What one nanobody's loops needed against a DUF5619 domain protein

The target was a DUF5619 domain-containing protein from a Deltaproteobacteria bacterium, and the binder was a nanobody, a single antibody domain that grips mainly through three loops, CDR1 to CDR3.

Target sequence: MKITVEVRIPDKDISFDEARALAESVASVYSDDPMLLAWYDRQNDRFFPQVTCCDCGDGRPTWEIYADSRGASVKVVDNDGDYVFLFI

Starting nanobody, numbered straight along the chain: QVQLVESGGGLVQPGGRLRLSCAASGFSFRFFNMQWYRQSPGTERELVAAIYSVFNLTDYGDSVKGRFTISRDNAKTTVYLEMNSLKPEDTATYYCSAKGSGTRYWGRGTQVTVSS

Folding the sequences together gives this model.
């Protein structure tokens, strides 16, 4: 992971799609044509990809380990982790 | 339903100026990167200017840098292109574009013709 960007979004009810669009805008500052590899939505307790490897991790979430293994370069963290987006 | 509607094109003399507008609807405009592209007959569509949803960042094609200015008004969900010192090589169809959430949207374009 080359860079982690922390973003504060003042809107209380930002949707996943809005958060994703903002995160892509951030990622395109640091990477040409960024591609979303993984994400986490804390409010709804959802994540992607749904990797179910039981104990392959080092204490990190499976979706983050997946993104790192696929060459993710930009991590965007919205509102202290309400949303996390990982891009190559 | 996403819509991007360009306006402000027309015929102008060399050295003149125009202001293009792109009215956007059907998506959360303030979170999307917005761009102007142009295409002349027989050429590929090229980036003219980009304005990011973050950091007040803009970017310009080399041939228009210093002459064109992109701006946005999030309250009006509109992006603008101020074109100054226009040249015949700026003659093209100008397209508004919105990029976000892995998807790019296009307007139908507005014609700019720079001719004596």
């Amino acid at each position: 992971m080359k860079i982690t960007v922390e973003v504060r979004i003042p809107d209380k009810d930002i949707s996943f799609d809005e958060a994703r669009a903002l995160a892509e805008s951030v990622a395109s500052v640091y990477s040409d044509d960024p591609m979303l590899l993984a994400w986490y939505d804390r409010q709804n307790d959802r994540f992607f990809p749904q990797v179910t490897c039981c104990d392959c991790g080092d204490g990190r979430p499976t979706w983050e380990i997946y993104a790192d293994s696929r060459g993710a370069s930009v991590k965007v963290v919205d509102n202290d982790g309400d949303y996390v987006f990982l891009f190559i | 339903q996403v819509q991007l509607v360009e306006s402000g094109g027309g015929l102008v003399q060399p050295g003149g100026r125009l202001r293009l507008s792109c009215a956007a609807s059907g998506f959360s405009f303030r979170f999307f990167n917005m761009q102007w592209y142009r295409q002349s007959p027989g050429t590929e569509r090229e980036l003219v200017a980009a304005i990011y949803s973050v950091f007040n960042l803009t970017d310009y094609g080399d041939s228009v840098k210093g002459r064109f200015t992109i701006s946005r008004d999030n309250a009006k969900t509109t992006v603008y292109l101020e074109m100054n010192s226009l040249k015949p090589e700026d003659t093209a169809t100008y397209y508004c574009s919105a990029k976000g959430s892995g998807t790019r949207y296009w307007g139908r374009g507005t014609q700019v013709t720079v001719s004596s």

Every structure and every effect described here was computed, the effects from interface scores, and none was measured by experiment.

Trial 1 made one edit to the starting design, our first incumbent: Phe32Val, in CDR1. Probably a much worse binder, so the incumbent stayed. Phe32 had packed against the target's Ala21. Valine is smaller and would be expected to cover less of that surface, but the model could not place the edited complex with confidence, so the contacts do not explain so large a drop.

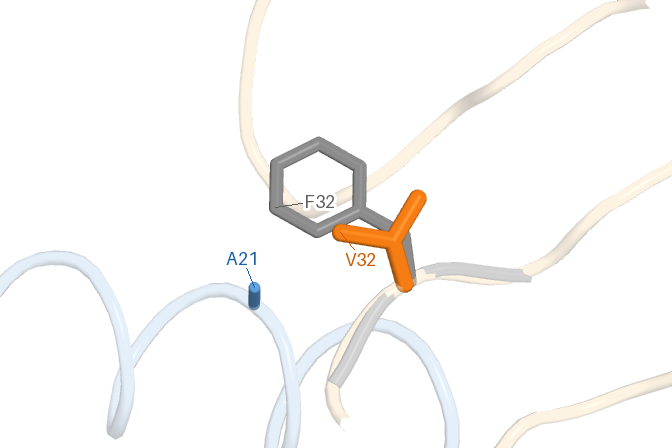
Phe32Val laid onto the earlier design's pose beside the target's Ala21, with the old side chain gray, the new one orange and the target blue. These views use one predicted model apiece and draw its polar contacts as dashes; the text counts only contacts that most of the models share.

Trial 2 combined Arg30Glu + Phe32Thr + Phe55Asn + Ser101Phe. Introduced together into the binder, they gave a predicted affinity that was badly compromised, and the incumbent stayed. In CDR1, Arg30 had formed a salt bridge with the target's Asp11; in CDR2, Phe55 had packed on Val29; in CDR3, Ser101 had hydrogen-bonded to Asp17 and Glu24 and touched Arg20. No reliable arrangement came back for the variant. Glutamate at 30 would set like charge against Asp11, which may have contributed, but four edits moved together and none can be singled out.

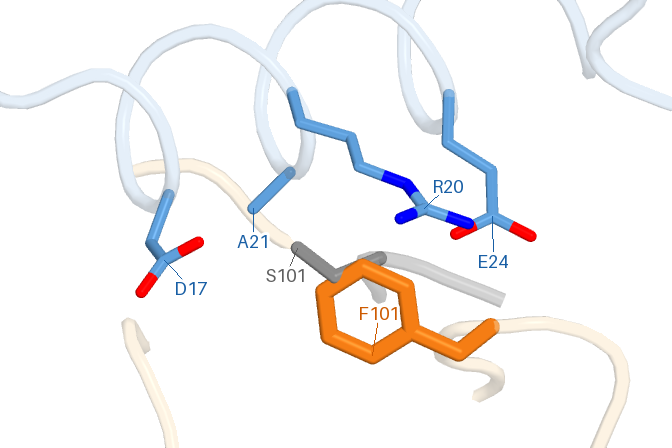
Ser101Phe, with the target's Asp17, Arg20, Ala21 and Glu24.

Trial 3 was Arg30Glu + Phe32Val + Ser53Pro + Gly100Val. Consider the set as a whole: it was predicted to worsen binding greatly, and the incumbent was kept. Ser53, in CDR2, had hydrogen-bonded to the target's Ser25 through both its backbone and its side chain, while Gly100, in CDR3, had only grazed Ala21 and Glu24. Once more the model gave no trustworthy pose. Proline restricts the backbone, which may have disturbed CDR2, though the other three edits are equally open to suspicion.

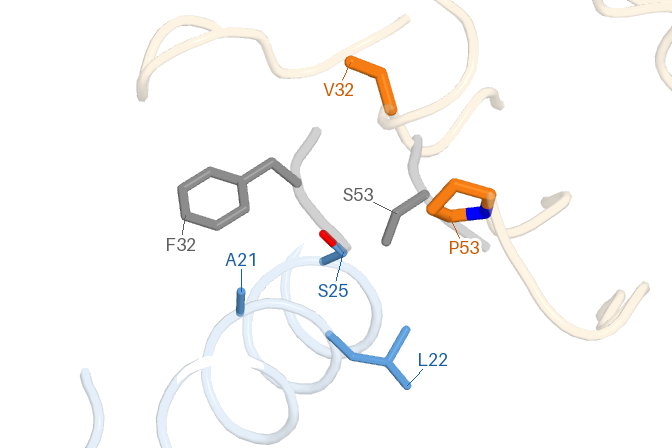
Ser53Pro and Phe32Val, with the target's Ala21, Leu22 and Ser25.

Trial 4 was Ser53Val + Lys99Phe + Gly100Leu + Ser101Phe. With these made, binding to the target was likely to be better, and all four were carried forward as the new incumbent. Some polar contacts went: both Ser53 hydrogen bonds to Ser25, the Lys99 salt bridge with Glu24, and the Ser101 side chain's bond to Asp17. In their place, Phe99 packed on Glu24, Asp33 and Pro34, and Phe101 packed on Arg20 and Ala21 while its backbone still hydrogen-bonded to Glu24. Val53 and Leu100 made only light contact. Asn33 gained hydrogen bonds to Ser25. The two new aromatic rings probably helped by covering more of the target, though the four edits were never separated.

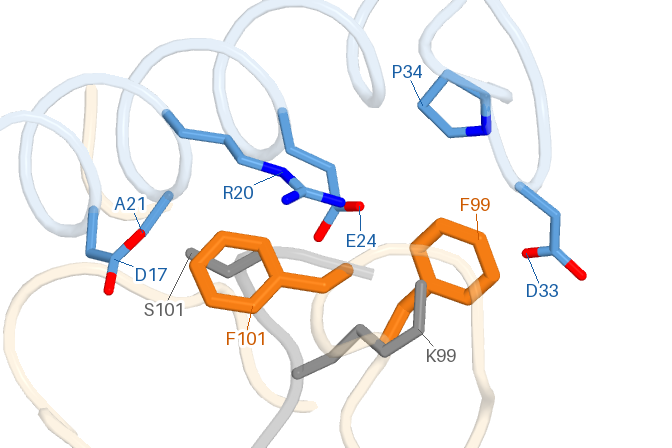
Ser101Phe and Lys99Phe, with the target's Asp17, Arg20, Ala21, Glu24, Asp33 and Pro34.

Trial 5 changed that incumbent by Phe32Ile + Phe55Ile + Leu100Phe + Phe101Leu. Looking at the four together, the predicted binding verdict was neutral, and they were not adopted. Ile32 touched Ala21 and Ser25 lightly, Ile55 still packed on Val29, Phe100 now packed on Ala21, and Leu101 covered Asp17, Arg20 and Ala21 with its backbone bond to Glu24 intact. Elsewhere, Asn33 lost a backbone bond to Ser25 and Leu57 lost its packing on Val29. Every swap was greasy for greasy, so gains and losses may simply have offset each other.

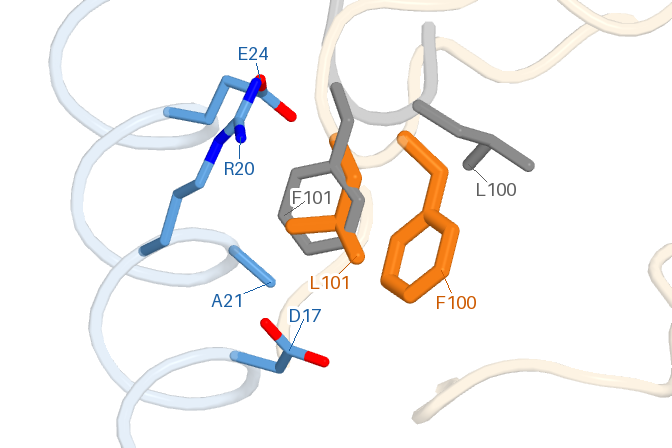
Phe101Leu and Leu100Phe, with the target's Asp17, Arg20, Ala21 and Glu24.

Trial 6 was a single edit in CDR2, Phe55Gly. Probably a much worse binder; the incumbent held. Phe55 had packed on the target's Val29, and glycine has no side chain to do that. The loss of that packing is the likely reason, although the model offered no dependable pose in which to check it.

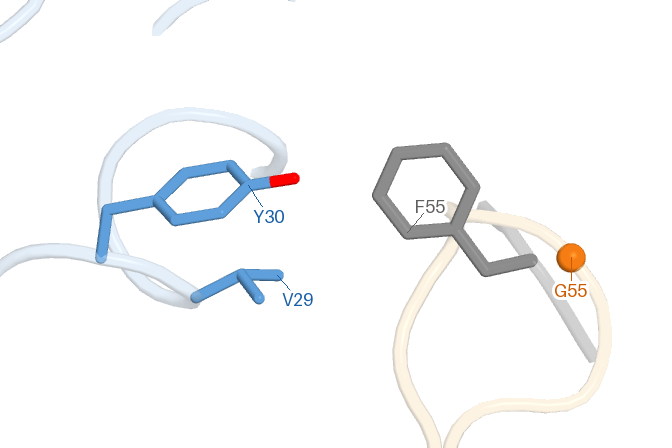
Phe55Gly, with the target's Val29 and Tyr30.

Trial 7 was Arg104Pro, near the end of CDR3. Introduced into the binder, it gave a predicted affinity that was severely compromised, and it was dropped. Arg104 had formed a salt bridge with the target's Asp33, which proline cannot do. Proline also stiffens the backbone, and that may have upset the loop, but the complex could not be placed well enough to tell.

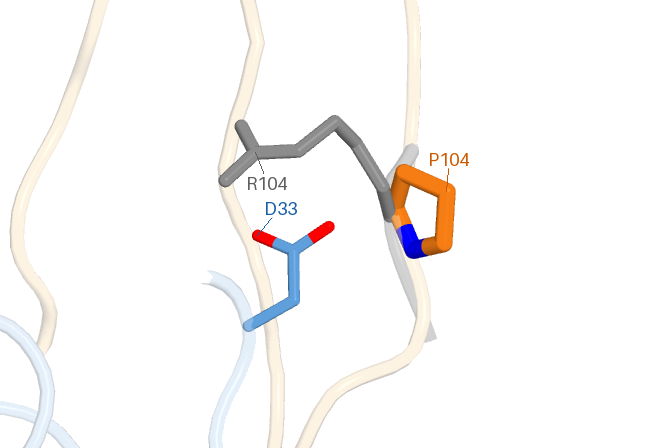
Arg104Pro laid onto the earlier design's pose, with the target's Asp33.

Trial 8 was Arg30Ser + Phe32Val + Phe99Lys + Phe101Ser. Consider these four, which were predicted to worsen binding greatly; the incumbent stayed. This time the pose was readable. Lys99 formed a salt bridge with Asp33, but Arg104 lost its own to the same residue, and the packing of Phe99 on Glu24 and Pro34 was gone. Ser101 kept only its backbone bond to Glu24. Ser28 and Phe31 picked up contacts with Glu18 and Leu22. The likeliest cause is the lost aromatic surface in CDR3, though the edits came as a group.

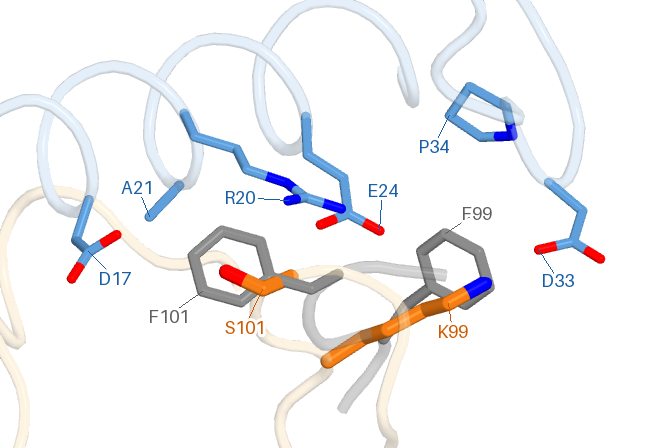
Phe101Ser and Phe99Lys, with the target's Asp17, Arg20, Ala21, Glu24, Asp33 and Pro34.

Trial 9 was Phe101Trp alone. With this edit made, binding was likely to be much poorer, and the incumbent remained. Phe101 had packed on Arg20 and Ala21. Tryptophan is also aromatic but larger, and may have been too big for the space, yet no confident pose was available to confirm it.

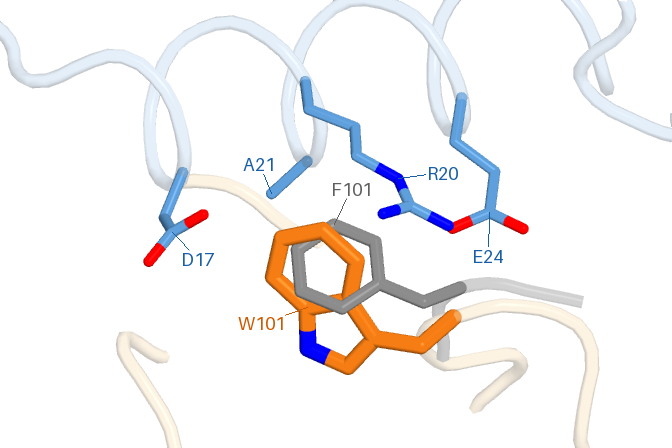
Phe101Trp, with the target's Asp17, Arg20, Ala21 and Glu24.

Trial 10 was Arg104Lys. Looking at it, the predicted binding verdict was strongly unfavorable, and the incumbent stayed. Lysine keeps the positive charge that Arg104 had used against Asp33, so loss of charge cannot be the reason. With the variant's pose unsettled, the contacts leave this result unexplained.

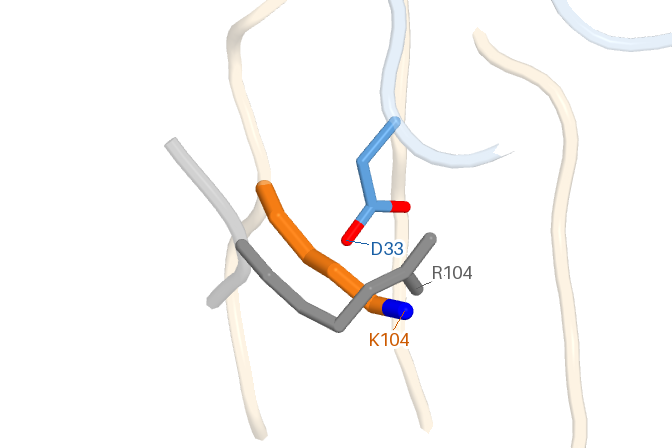
Arg104Lys laid onto the earlier design's pose, with the target's Asp33.

Trial 11 was Arg30Asn + Phe32Tyr + Asn33His + Phe55Met. Probably a much worse binder, and none of it was kept. In the incumbent, Arg30 was only skimming Asp11 and Glu18, but Asn33 was busy, hydrogen-bonding to Ser25 through both backbone and side chain and packing on it too. Histidine is bulkier and may not have fitted there. The model found no firm pose, and the blame cannot be divided.

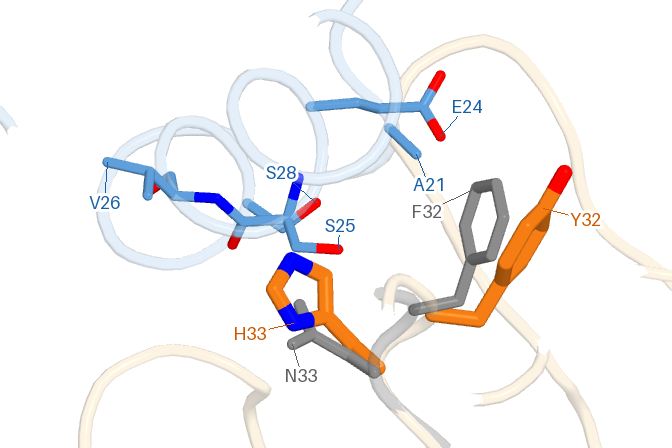
Asn33His and Phe32Tyr laid onto the earlier design's pose, with the target's Ala21, Glu24, Ser25, Val26 and Ser28.

Trial 12 was Phe31Lys + Val54Glu + Phe55Tyr + Arg104His. Introduced together, they gave a predicted affinity that was heavily compromised, and the incumbent stood. Phe31 had packed on Glu18 and hydrogen-bonded to Ser25 through its backbone, and Val54 had packed on Val26. A charged glutamate against greasy Val26 is a plausible fault, but the edits were not separated and the new contacts could not be seen.

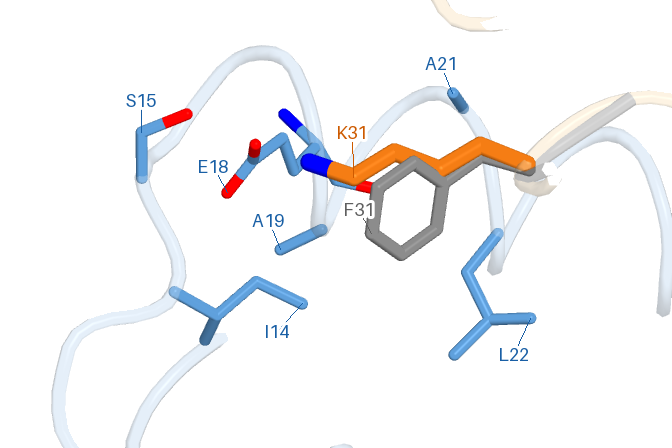
Phe31Lys laid onto the earlier design's pose, with the target's Ile14, Ser15, Glu18, Ala19, Ala21 and Leu22.

Trial 13 was Phe32Tyr + Asn33Ser + Val53Ile + Phe99Leu. Consider the group, which was predicted to worsen binding greatly; the incumbent was retained. Serine is shorter than asparagine and may not have reached Ser25 as Asn33 did. Leucine at 99 also gave up the ring that had lain on Glu24, Asp33 and Pro34. Without a confident pose, neither change can be held responsible.

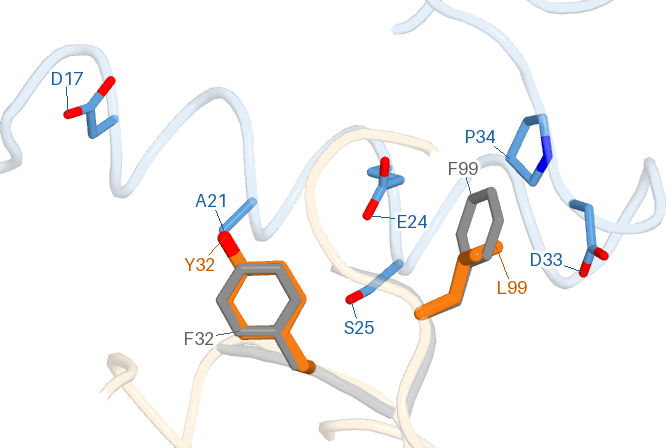
Phe99Leu and Phe32Tyr laid onto the earlier design's pose, with the target's Asp17, Ala21, Glu24, Ser25, Asp33 and Pro34.

Trial 14 was Tyr52Phe + Phe55Glu + Phe99Trp + Leu100Lys. With these made, binding was likely to be much poorer, and the incumbent carried on. Tyr52 had packed on Ser28 and Val29, and Phe55 on Val29 as well. Putting a charged glutamate on that greasy valine probably hurt, but this is one edit of four, and the model settled on no pose.

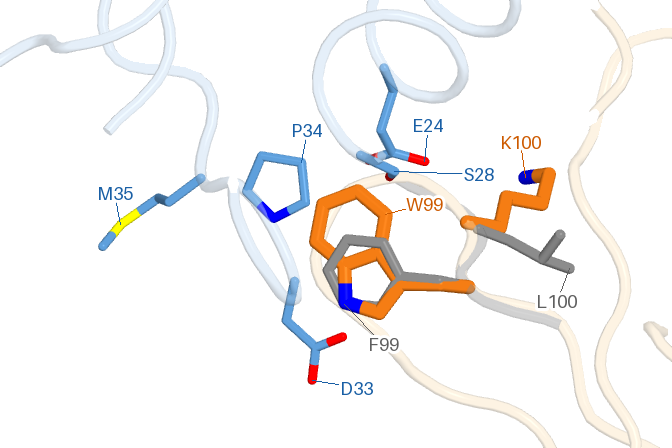
Phe99Trp and Leu100Lys laid onto the earlier design's pose, with the target's Glu24, Ser28, Asp33, Pro34 and Met35.

Trial 15 was Phe31Leu + Phe32Leu + Tyr52Ile + Phe101Met. Looking at the set, the predicted verdict was strongly unfavorable, and the incumbent stayed. All four swaps replaced an aromatic ring with a flexible or branched greasy chain. Losing the rings at 31 and 52, which had packed on Glu18, Ser28 and Val29, may have mattered, but the variant had no reliable pose and the edits were not tested apart.

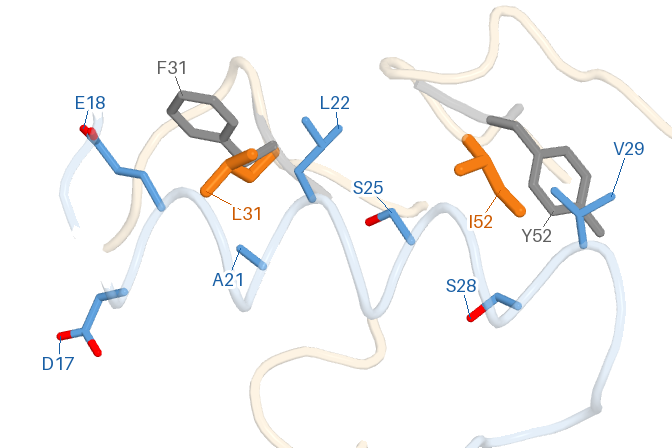
Phe31Leu and Tyr52Ile laid onto the earlier design's pose, with the target's Asp17, Glu18, Ala21, Leu22, Ser25, Ser28 and Val29.

Trial 16 was Phe32Val alone, the edit from trial 1, now with Val53, Phe99, Leu100 and Phe101 around it. Probably a much better binder, and it became the new incumbent. Val32 itself touched Ala21 and Ser25 only lightly. The gains were in its neighbors: Ser28 hydrogen-bonded to Glu18, Phe31 packed on Leu22, and Leu100 packed on Ala21. The smaller side chain may have given them room to settle.

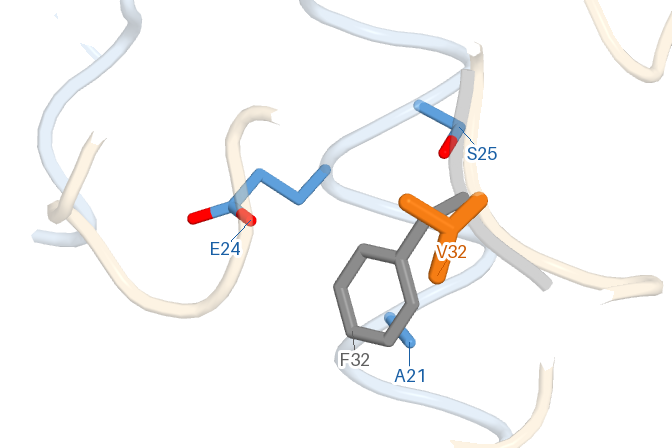
Phe32Val, with the target's Ala21, Glu24 and Ser25.

Trial 17 was Phe101Asn. Introduced into the new incumbent, it gave a predicted affinity that was severely compromised, and it was not kept. Phe101 had packed on Asp17, Arg20 and Ala21. Asn101 gained a side-chain hydrogen bond to Arg20 and kept the backbone bond to Glu24, but the packing was gone. One polar contact probably did not make up for the lost ring.

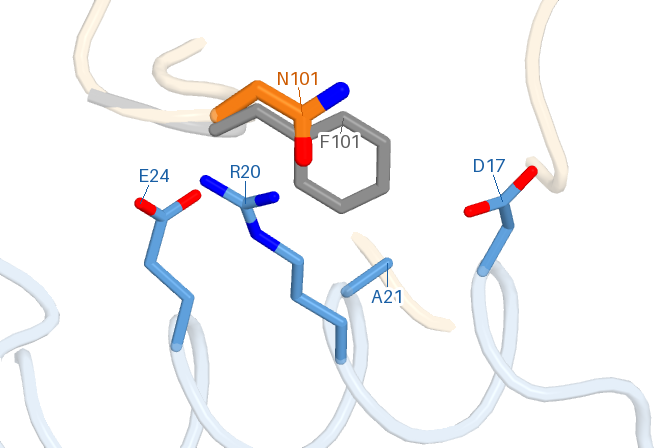
Phe101Asn, with the target's Asp17, Arg20, Ala21 and Glu24.

Trial 18 was Arg104Asn. Consider this edit, which was predicted to leave binding about where it was; the incumbent was kept. Asn104 made no steady contact, so the salt bridge with Asp33 was lost, while Phe55 gained packing on Tyr30. That new contact may have offset the loss.

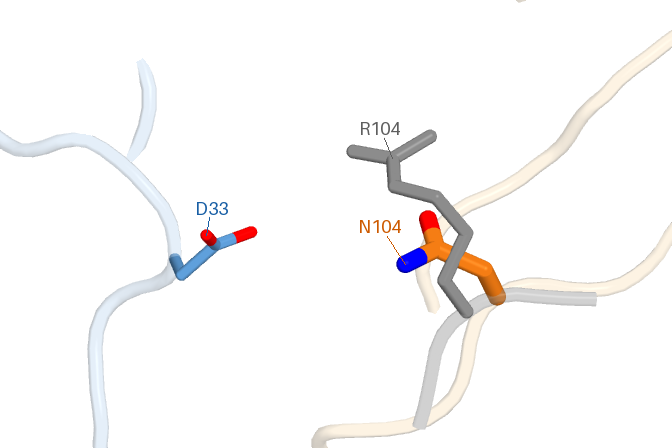
Arg104Asn, with the target's Asp33.

The overall best was therefore the design from trial 16, predicted to bind far better than the start, and it carried Phe32Val + Ser53Val + Lys99Phe + Gly100Leu + Ser101Phe: QVQLVESGGGLVQPGGRLRLSCAASGFSFRFVNMQWYRQSPGTERELVAAIYVVFNLTDYGDSVKGRFTISRDNAKTTVYLEMNSLKPEDTATYYCSAFLFGTRYWGRGTQVTVSS

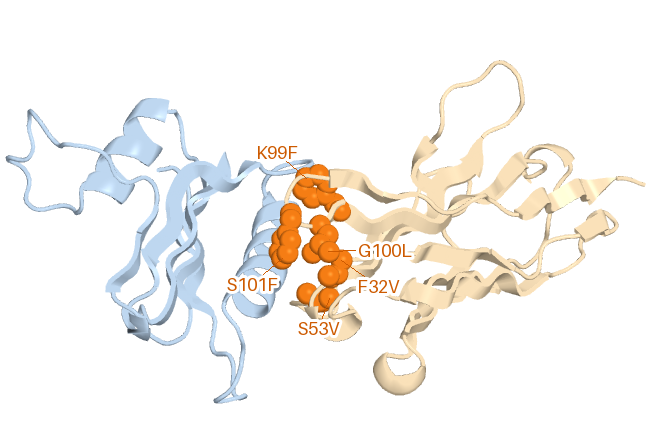
The whole final complex, target pale blue and binder pale orange, with the side chains that differ from the start as orange spheres.

So what did this target want from a binder? The predictions favored a greasy, partly aromatic CDR3. Phe101 was the clearest case: tryptophan and asparagine each failed there alone, while leucine was tolerated within a neutral group. Phe99 came in with a winning set, and no set that replaced it did well. At 100, leucine or phenylalanine looked acceptable. In CDR2, position 55 needed a greasy side chain on Val29; glycine failed alone, and isoleucine passed in company. Tyr52 and Val54 also packed on the valines there, and the sets that changed them failed. In CDR1, the predictions favored keeping Asn33 for Ser25, Phe31 for the patch around Glu18 and Leu22, and Arg30 for Asp11, though those three were only ever changed in groups. Position 32 depended on its surroundings: valine failed in the starting design and won beside the remade CDR3. Arg104 was the least settled. Proline and lysine failed there before Val32 arrived, and asparagine was neutral after it, so the salt bridge with Asp33 looked helpful but not essential. The things to avoid, on these predictions, were glycine at 55, and tryptophan or polar side chains at 101; with less certainty, negative charge at 30, 54 or 55.